Mutations in a nanobody modelled against a Ramlibacter CsbD-like domain-containing protein

The starting design is a 126-residue nanobody (VHH) that lies against a largely helical surface of a CsbD-like domain-containing protein from Ramlibacter, mainly through its CDR3 loop. All structures and outcomes here come from computational prediction, and none is measured in an assay. Residues are numbered sequentially along each chain, not by an antibody scheme.

Target: MDQVQQLQRWGAAHGAARDAERQAALEGGDVRKKLQQQARALREQADRMHAEIYGQIGRRAELRPSA

Starting design: QVQLVESGGGLVQAGGSLRLSCAASGRTFSLDAMGWFRQAQGKEREFVATIRLGDGRTYYTNSVKGRFTISRDDATNTVYLQMNSLKPEDTAIYYCAAMFFFFFFDPREAENYHYWGQGTQVTVSS

This is the structural model for those sequences.
């Protein structure tokens, strides 16, 4: 998967997390709770994607020999 | 706030047909999918079919492929389940369900659905 696709997937997960938070604010009871759980899961997914992108950049820097 | 109301259940002979309807009302524009689950007496609720509201793609459990058709009418916010070639093992309470975020959460898992109807009984006699 190239870096452009990774950034697009990160943006989709981040946007979905925000949408879930917004939708949860309009709901109550069990629906609100489920949306809040989904928002947390989407945030964690987005954070992992973000860390993978920067981890790939950091891994490339570590693999390059010092001149 | 979404309410789902099922109709169309009943008693039918094996080999017969029924059409279930699910009318959605309230804040429906954010829903990503609507689908059907069923629960036979003494068994776990199981996935039957779902339709993605954005593009109309349909997904079915294997045991109903070729016999059941899920469809929607955007003008009335209604989803239908056409059930043909019914078998006694199709006997169950059929529940309409609706969810957000179809691509992020598996639509075959009931826990990912946010709204549920009251259910409609389908009984298929031998």
């Amino acid at each position: 998967m190239d870096q452009v696709q990774q950034l697009q997937r990160w943006g989709a997960a981040h946007g979905a997390a925000r949408d879930a938070e917004r939708q949860a604010a309009l709901e109550g009871g069990d629906v609100r709770k489920k949306l809040q759980q989904q928002a947390r899961a989407l945030r964690e997914q987005a954070d992992r994607m973000h860390a993978e992108i920067y981890g790939q950049i950091g891994r490339r820097a570590e693999l390059r020999p010092s001149a | 706030q979404v309410q789902l109301v099922e109709s169309g259940g009943g008693l039918v002979q094996a080999g017969g047909s029924l059409r279930l309807s699910c009318a959605a009302s309230g804040r429906t524009f954010s829903l990503d999918a609507m689908g059907w689950f069923r629960q036979a007496q003494g068994k776990e609720r199981e996935f039957v079919a779902t339709i993605r509201l954005g593009d109309g793609r349909t997904y079915y459990t294997n045991s109903v492929k070729g016999r059941f058709t899920i469809s929607r009418d955007d003008a009335t916010n209604t989803v239908y389940l056409q059930m043909n070639s019914l078998k006694p093992e199709d006997t169950a309470i059929y529940y309409c369900a609706a969810m957000f975020f179809f691509f992020f959460f598996d639509p075959r898992e009931a826990e990912n659905y946010h709204y549920w109807g009251q259910g409609t009984q389908v009984t298929v006699s031998s």

In CDR3, Phe100, Phe101, Phe104 and Phe105 cover a patch rich in target alanines and leucines. Further along, binder residues Glu111 to Tyr115 lie near target Val31, Lys34, Leu35 and Gln38. At the edge, binder Arg27 rests on target Leu26, while binder Gln1 (through its backbone) and Tyr115 hydrogen-bond to target Glu27. All mutations are in the binder. Each mutant is made from and compared with the working design, the best so far, which at first is the starting design.

1. F105K+Y113W. Phe105 lies against target Gln38, Ala41 and Leu42, and the backbone of Tyr113 hydrogen-bonds to target Lys34. The mutant is predicted to bind much worse and is set aside. It has no reliable placement on the target. A charged lysine probably suits the Ala41 and Leu42 surface poorly, but the bulkier tryptophan could also be responsible.

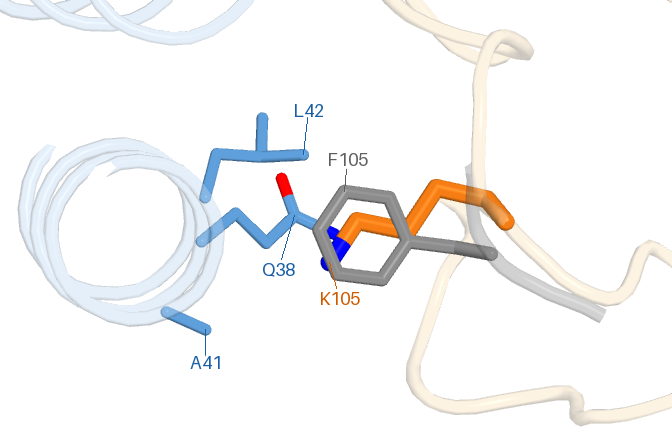
F105K beside target Gln38, Ala41 and Leu42, with the old side chain in gray, the new one in orange and target residues in blue. Throughout, dashed lines are the polar contacts of just the one model drawn; the discussion ignores those that don't recur across predictions.

2. F104N. Phe104 covers target Ala12, Ala13, Ala16 and Leu42. The modelled interaction gets weaker, and the working design is kept. Asn104 hydrogen-bonds to target Gln45 instead, while binder Phe103 takes up contact with Ala12 and Ala13, and binder Phe100 reaches target Glu27. An amide seems a poor match for this nonpolar patch, even with a hydrogen bond nearby.

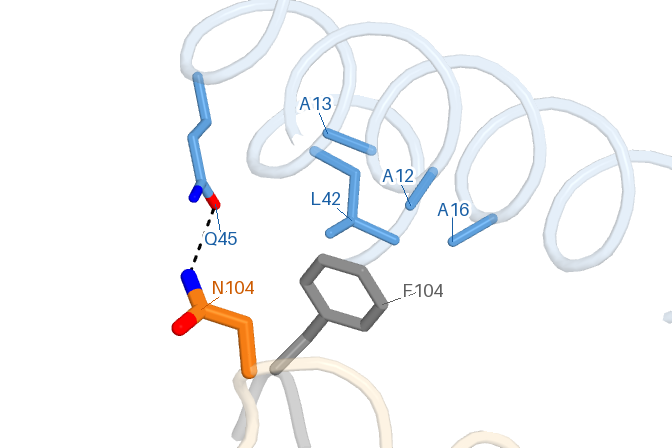
F104N with target Ala12, Ala13, Ala16, Leu42 and Gln45.

3. G54S+F104G. Gly54, in CDR2, has no consistent target contact, whereas Phe104 covers the target's alanine patch and Leu42. Predicted binding is about the same, so neither mutation is adopted. Neither new residue settles against the target, and the nanobody shifts. Binder Phe102 replaces Phe101 on target Asp19 and Ala20, binder Phe100 reaches target Glu27, and binder Gln1 loses its bond to that residue. Rearrangement of the neighbouring phenylalanines may make up for the missing ring.

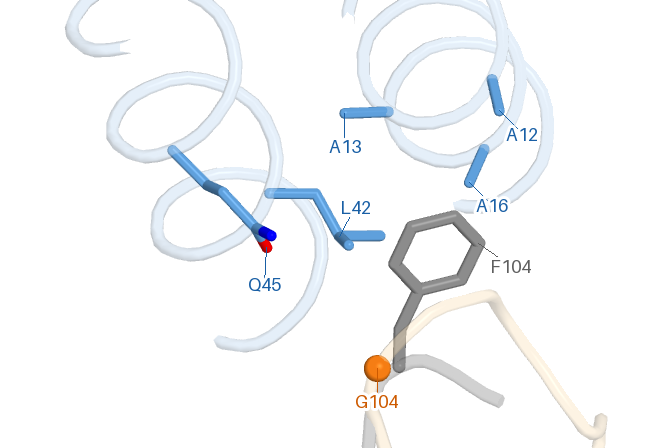
F104G with target Ala12, Ala13, Ala16, Leu42 and Gln45.

4. F101L+F103G. Phe101 rests on target Ala16, Asp19 and Ala20, and Phe103 has no regular partner on the target. The modelled interaction is essentially unchanged, and the working design stands. Leu101 touches target Ala20 and Gln38, Gly103 stays out of contact, and binder His114 picks up target Val31. A smaller hydrophobic side chain appears adequate at position 101, at least alongside Gly103.

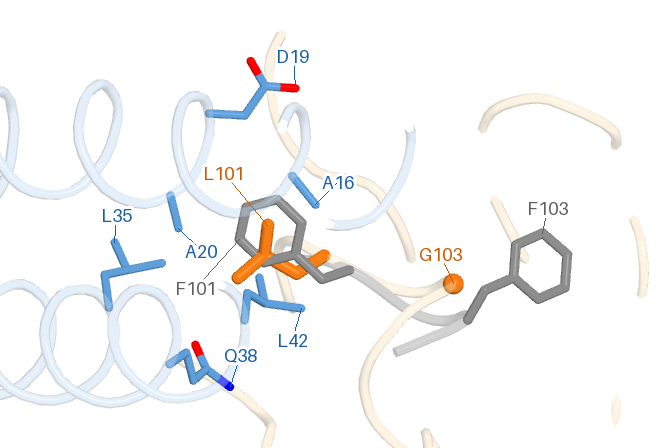
F101L+F103G with target Ala16, Asp19, Ala20, Leu35, Gln38 and Leu42.

5. N112H. Asn112 only grazes target Gln38. This mutant is predicted to bind worse and is dropped. His112 makes equally marginal contact with Gln38, so the contacts do not explain the loss.

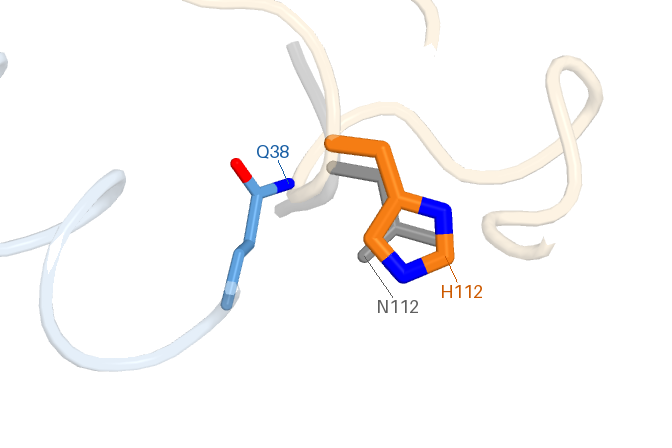
N112H beside target Gln38.

6. Y113Q. Tyr113 meets the target through its backbone, which hydrogen-bonds to Lys34. The modelled interaction gets much weaker, and Tyr113 stays. The mutant cannot be positioned with confidence. Glutamine offers the same backbone atoms, so the tyrosine ring may matter indirectly, perhaps by holding CDR3 in shape.

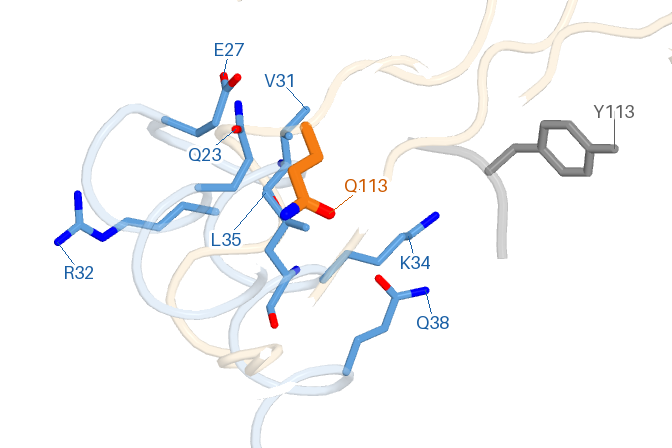
Y113Q, overlaid on the earlier design's pose, with target Gln23, Glu27, Val31, Arg32, Lys34, Leu35 and Gln38.

7. N112H+Y113L. Asn112 brushes target Gln38, next to the backbone bond from Tyr113 to target Lys34. Together the mutations are predicted to bind far worse, and both are discarded. No dependable binding geometry emerges. The loss exceeds that of N112H alone, which suggests that leucine does not substitute for tyrosine in this background.

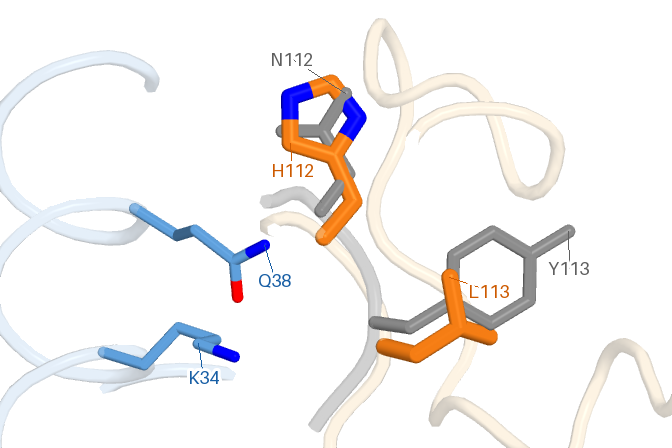
N112H+Y113L with target Lys34 and Gln38.

8. F100S+F105Q. Phe100 sits against target Gln23 and Leu35, and Phe105 against target Gln38, Ala41 and Leu42. The modelled interaction weakens sharply, leaving the working design as it is. The mutant's position on the target is uncertain. Both mutations trade a ring on a target leucine for a smaller polar group, probably giving up hydrophobic burial, but their shares cannot be separated.

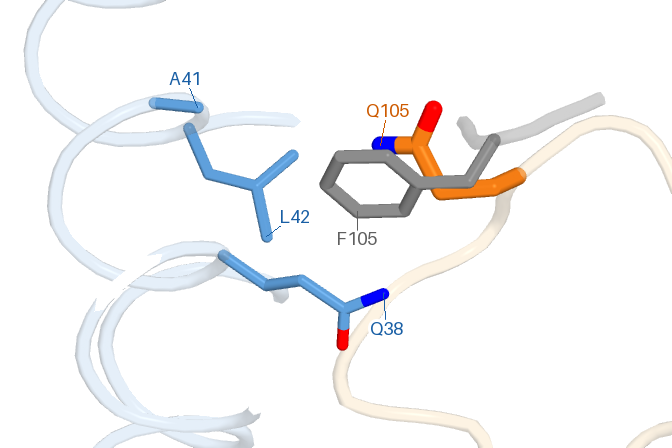
F105Q, overlaid on the earlier design's pose, with target Gln38, Ala41 and Leu42.

9. F105T+H114M. Phe105 covers target Gln38, Ala41 and Leu42, while His114 leans on target Lys34 and Leu35 and hydrogen-bonds to Gln38. The pair is predicted to bind much worse and is not retained. The model yields no trustworthy arrangement of the chains. Every mutant so far that lacks Phe105 has this outcome, so the result says little about methionine at position 114.

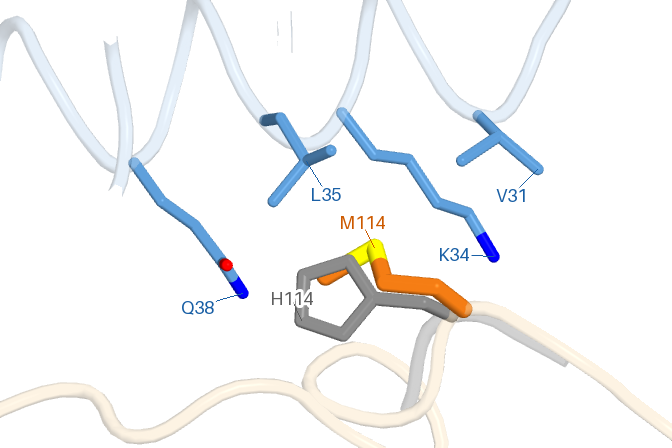
H114M with target Val31, Lys34, Leu35 and Gln38.

10. Y113I. The mutation replaces the tyrosine whose backbone bonds to target Lys34. The modelled interaction gets weaker, so tyrosine is kept. Ile113 preserves the backbone bond, and binder Phe101 gains contact with target Leu35. The loss is smaller than with glutamine. Hydrophobic bulk may partly replace the ring's support for the loop, although the contacts do not show this and leucine, paired with N112H, gave no such sign.

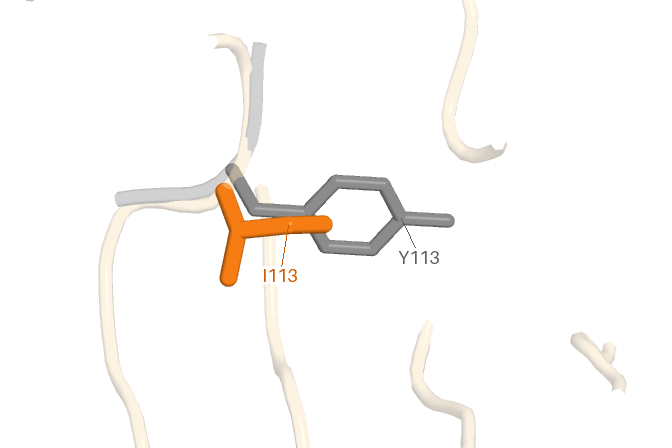
Y113I, with no target residue near enough to be drawn.

11. F105G. This removes the side chain lying across target Gln38, Ala41 and Leu42. The mutant is predicted to bind far worse and is set aside. It adopts no well-defined position on the target. With no second mutation involved, the result points to Phe105 as an anchor, probably because its ring buries the nonpolar surface of Ala41 and Leu42.

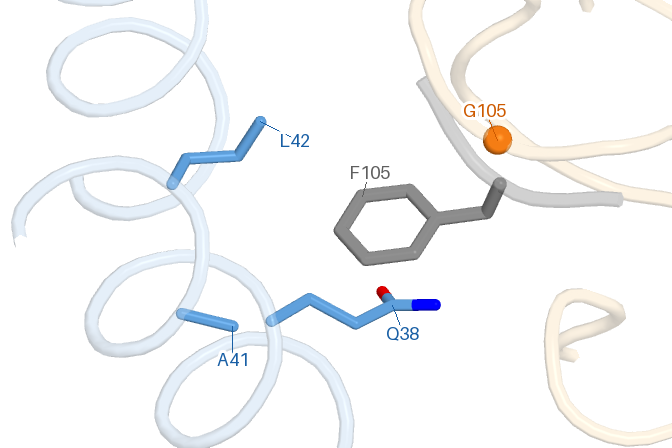
F105G with target Gln38, Ala41 and Leu42.

12. F29S+F103G. Neither Phe29, in CDR1, nor Phe103 is in sustained contact with the target. The mutant is predicted to bind about as well as the working design, which remains in place. The new residues also stay clear of the target, while binder Gln1 gains a hydrogen bond to the backbone of target Leu26 and binder Phe101 reaches target Leu35. These rings seem to add little to the interface.

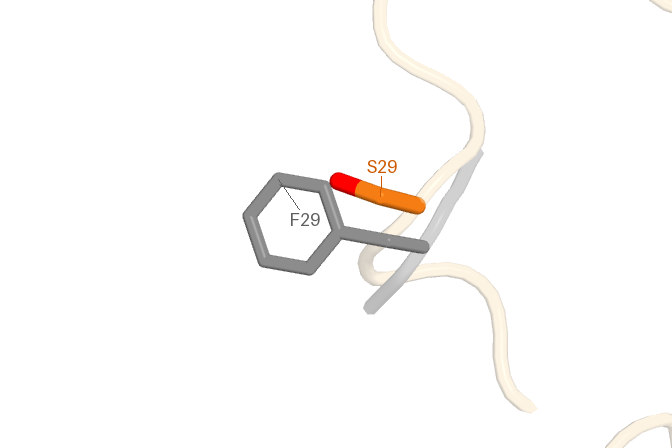
F29S, with no target residue close enough to appear.

13. F29G+F100Y. Phe29 makes no lasting target contact, and Phe100 lies against target Gln23 and Leu35. The modelled interaction gets stronger, and this mutant becomes the working design. Tyr100 keeps both contacts and adds a hydrogen bond to Gln23, while Gly29 stays off the target. Binder His114 gains target Val31, and binder Gln1 loses its backbone bond to target Glu27. Tyrosine plausibly suits this mixed site by offering a ring to the leucine and a hydroxyl to the glutamine, but a contribution from F29G cannot be excluded.

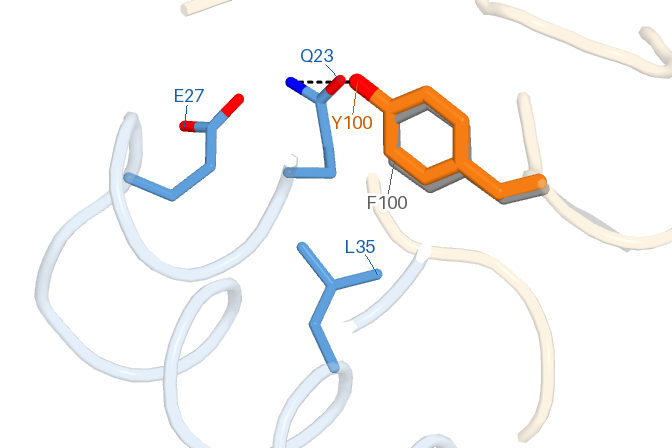
F100Y with target Gln23, Glu27 and Leu35.

14. F101Y+E111V. Phe101 contacts target Ala16, Asp19 and Ala20, and the backbone of Glu111 hydrogen-bonds to target Lys34. This mutant is predicted to bind much worse, and neither mutation is carried forward. Tyr101 touches Asp19 and Ala20 and hydrogen-bonds to Asp19 and the Ala20 backbone, but it leaves Ala16. Val111 keeps the bond to Lys34. Binder Tyr100 loses its hydrogen bond to target Gln23, and binder His114 loses target Val31. The new hydroxyl may pull the loop out of register, or removing an acidic residue near Lys34 may be costly.

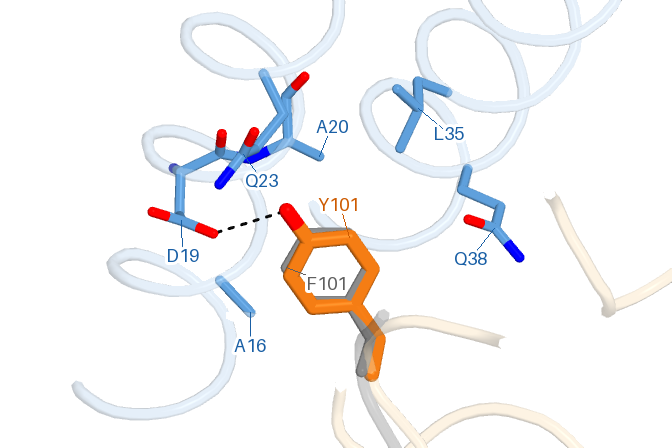
F101Y with target Ala16, Asp19, Ala20, Gln23, Leu35 and Gln38.

15. S30R+N112K. Ser30, in CDR1, lightly touches target Gln23, as Asn112 does target Gln38. The modelled interaction becomes far weaker, and the working design is unchanged. The mutant has no convincing docked position. Long, positively charged side chains may crowd these margins or be repelled by basic target residues such as Lys34, and either mutation could be the cause.

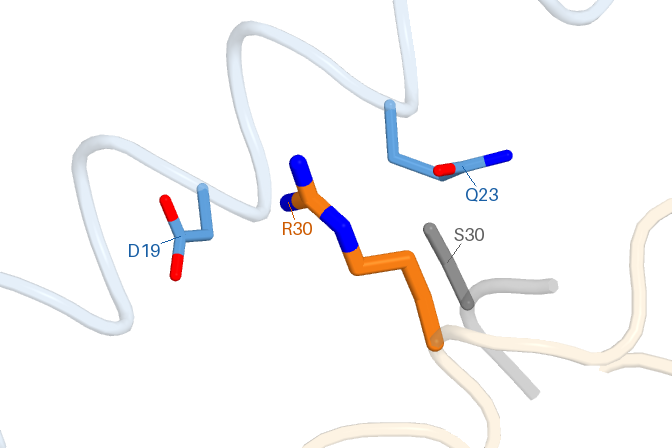
S30R with target Asp19 and Gln23.

16. Y113E. In the working design, Tyr113 still bonds to target Lys34 through its backbone. The glutamate mutant is predicted to bind far worse and is dropped. Its placement is unreliable, with no evidence of a useful salt bridge to the lysine. As with glutamine, a flexible polar side chain probably cannot support the loop as tyrosine does.

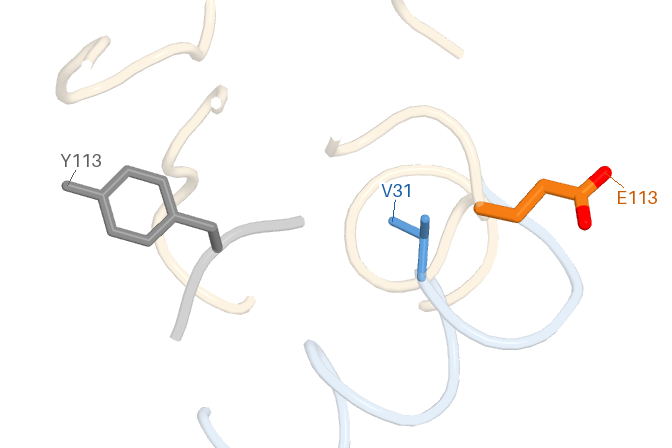
Y113E, overlaid on the earlier design's pose, with target Val31.

17. F105D. Phe105 now rests on target Gln38 and Leu42. The modelled interaction gets much weaker, so Phe105 is retained. No clear binding mode remains. Aspartate is short and charged, and is costly to bury against a leucine. Since glycine is also poorly tolerated, loss of the ring may be explanation enough.

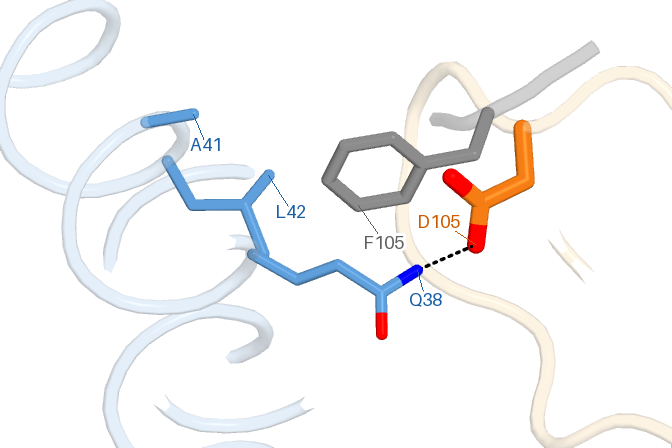
F105D with target Gln38, Ala41 and Leu42.

18. H114L. His114 contacts target Val31, Lys34 and Leu35 and hydrogen-bonds to target Gln38. The mutant is predicted to bind better and becomes the working design. Leu114 keeps Lys34 and Leu35 but gives up Val31 and the hydrogen bond. Elsewhere, binder Gln1 regains its backbone bond to target Glu27, binder Ser30 hydrogen-bonds to target Gln23, and binder Phe101 reaches target Leu42. Leucine probably fits Leu35 and the aliphatic stem of Lys34 better than a polar imidazole does, and may let the rest of the interface settle.

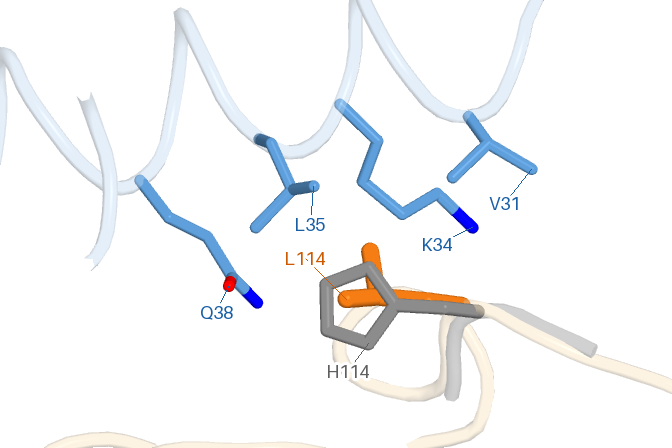
H114L with target Val31, Lys34, Leu35 and Gln38.

The best design overall carries F29G+F100Y+H114L. It is predicted to bind far better than the starting design, and its modelled interface is of moderate confidence.

Final design: QVQLVESGGGLVQAGGSLRLSCAASGRTGSLDAMGWFRQAQGKEREFVATIRLGDGRTYYTNSVKGRFTISRDDATNTVYLQMNSLKPEDTAIYYCAAMYFFFFFDPREAENYLYWGQGTQVTVSS

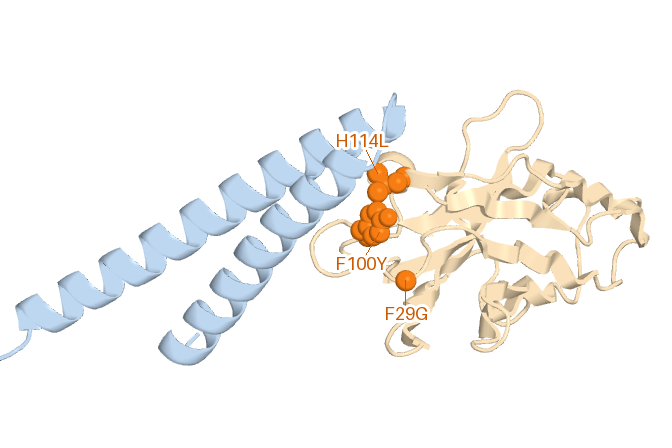
The whole final complex, with the target in pale blue, the binder in pale orange and the side chains that differ from the start as orange spheres.

For this target, the predictions favour a hydrophobic CDR3 face with hydrogen bonds around its rim. They favour phenylalanine at binder position 105, over target Gln38, Ala41 and Leu42, and leucine at 114, against target Lys34 and Leu35. Tyrosine at 100, beside target Gln23 and Leu35, is also favoured, though it was tested only with F29G. Tyr113 is preferred to every replacement tried, even though its bond to the target comes from the backbone. Nonpolar residues suit positions 101 and 104, over the target's alanines, with some latitude: leucine at 101 and glycine at 104 are each tolerated in a double mutant. Binder Gln1, Ser30, Asn112 and Tyr115 supply rim hydrogen bonds, while the rings at 29 and 103 appear dispensable.

The predictions argue against small or charged residues at 105, polar or charged replacements for Tyr113, asparagine at 104, histidine at 112, and the pairs S30R+N112K and F101Y+E111V. They favour a new hydrogen bond where the existing nonpolar contact is preserved, and disfavour one gained at its expense.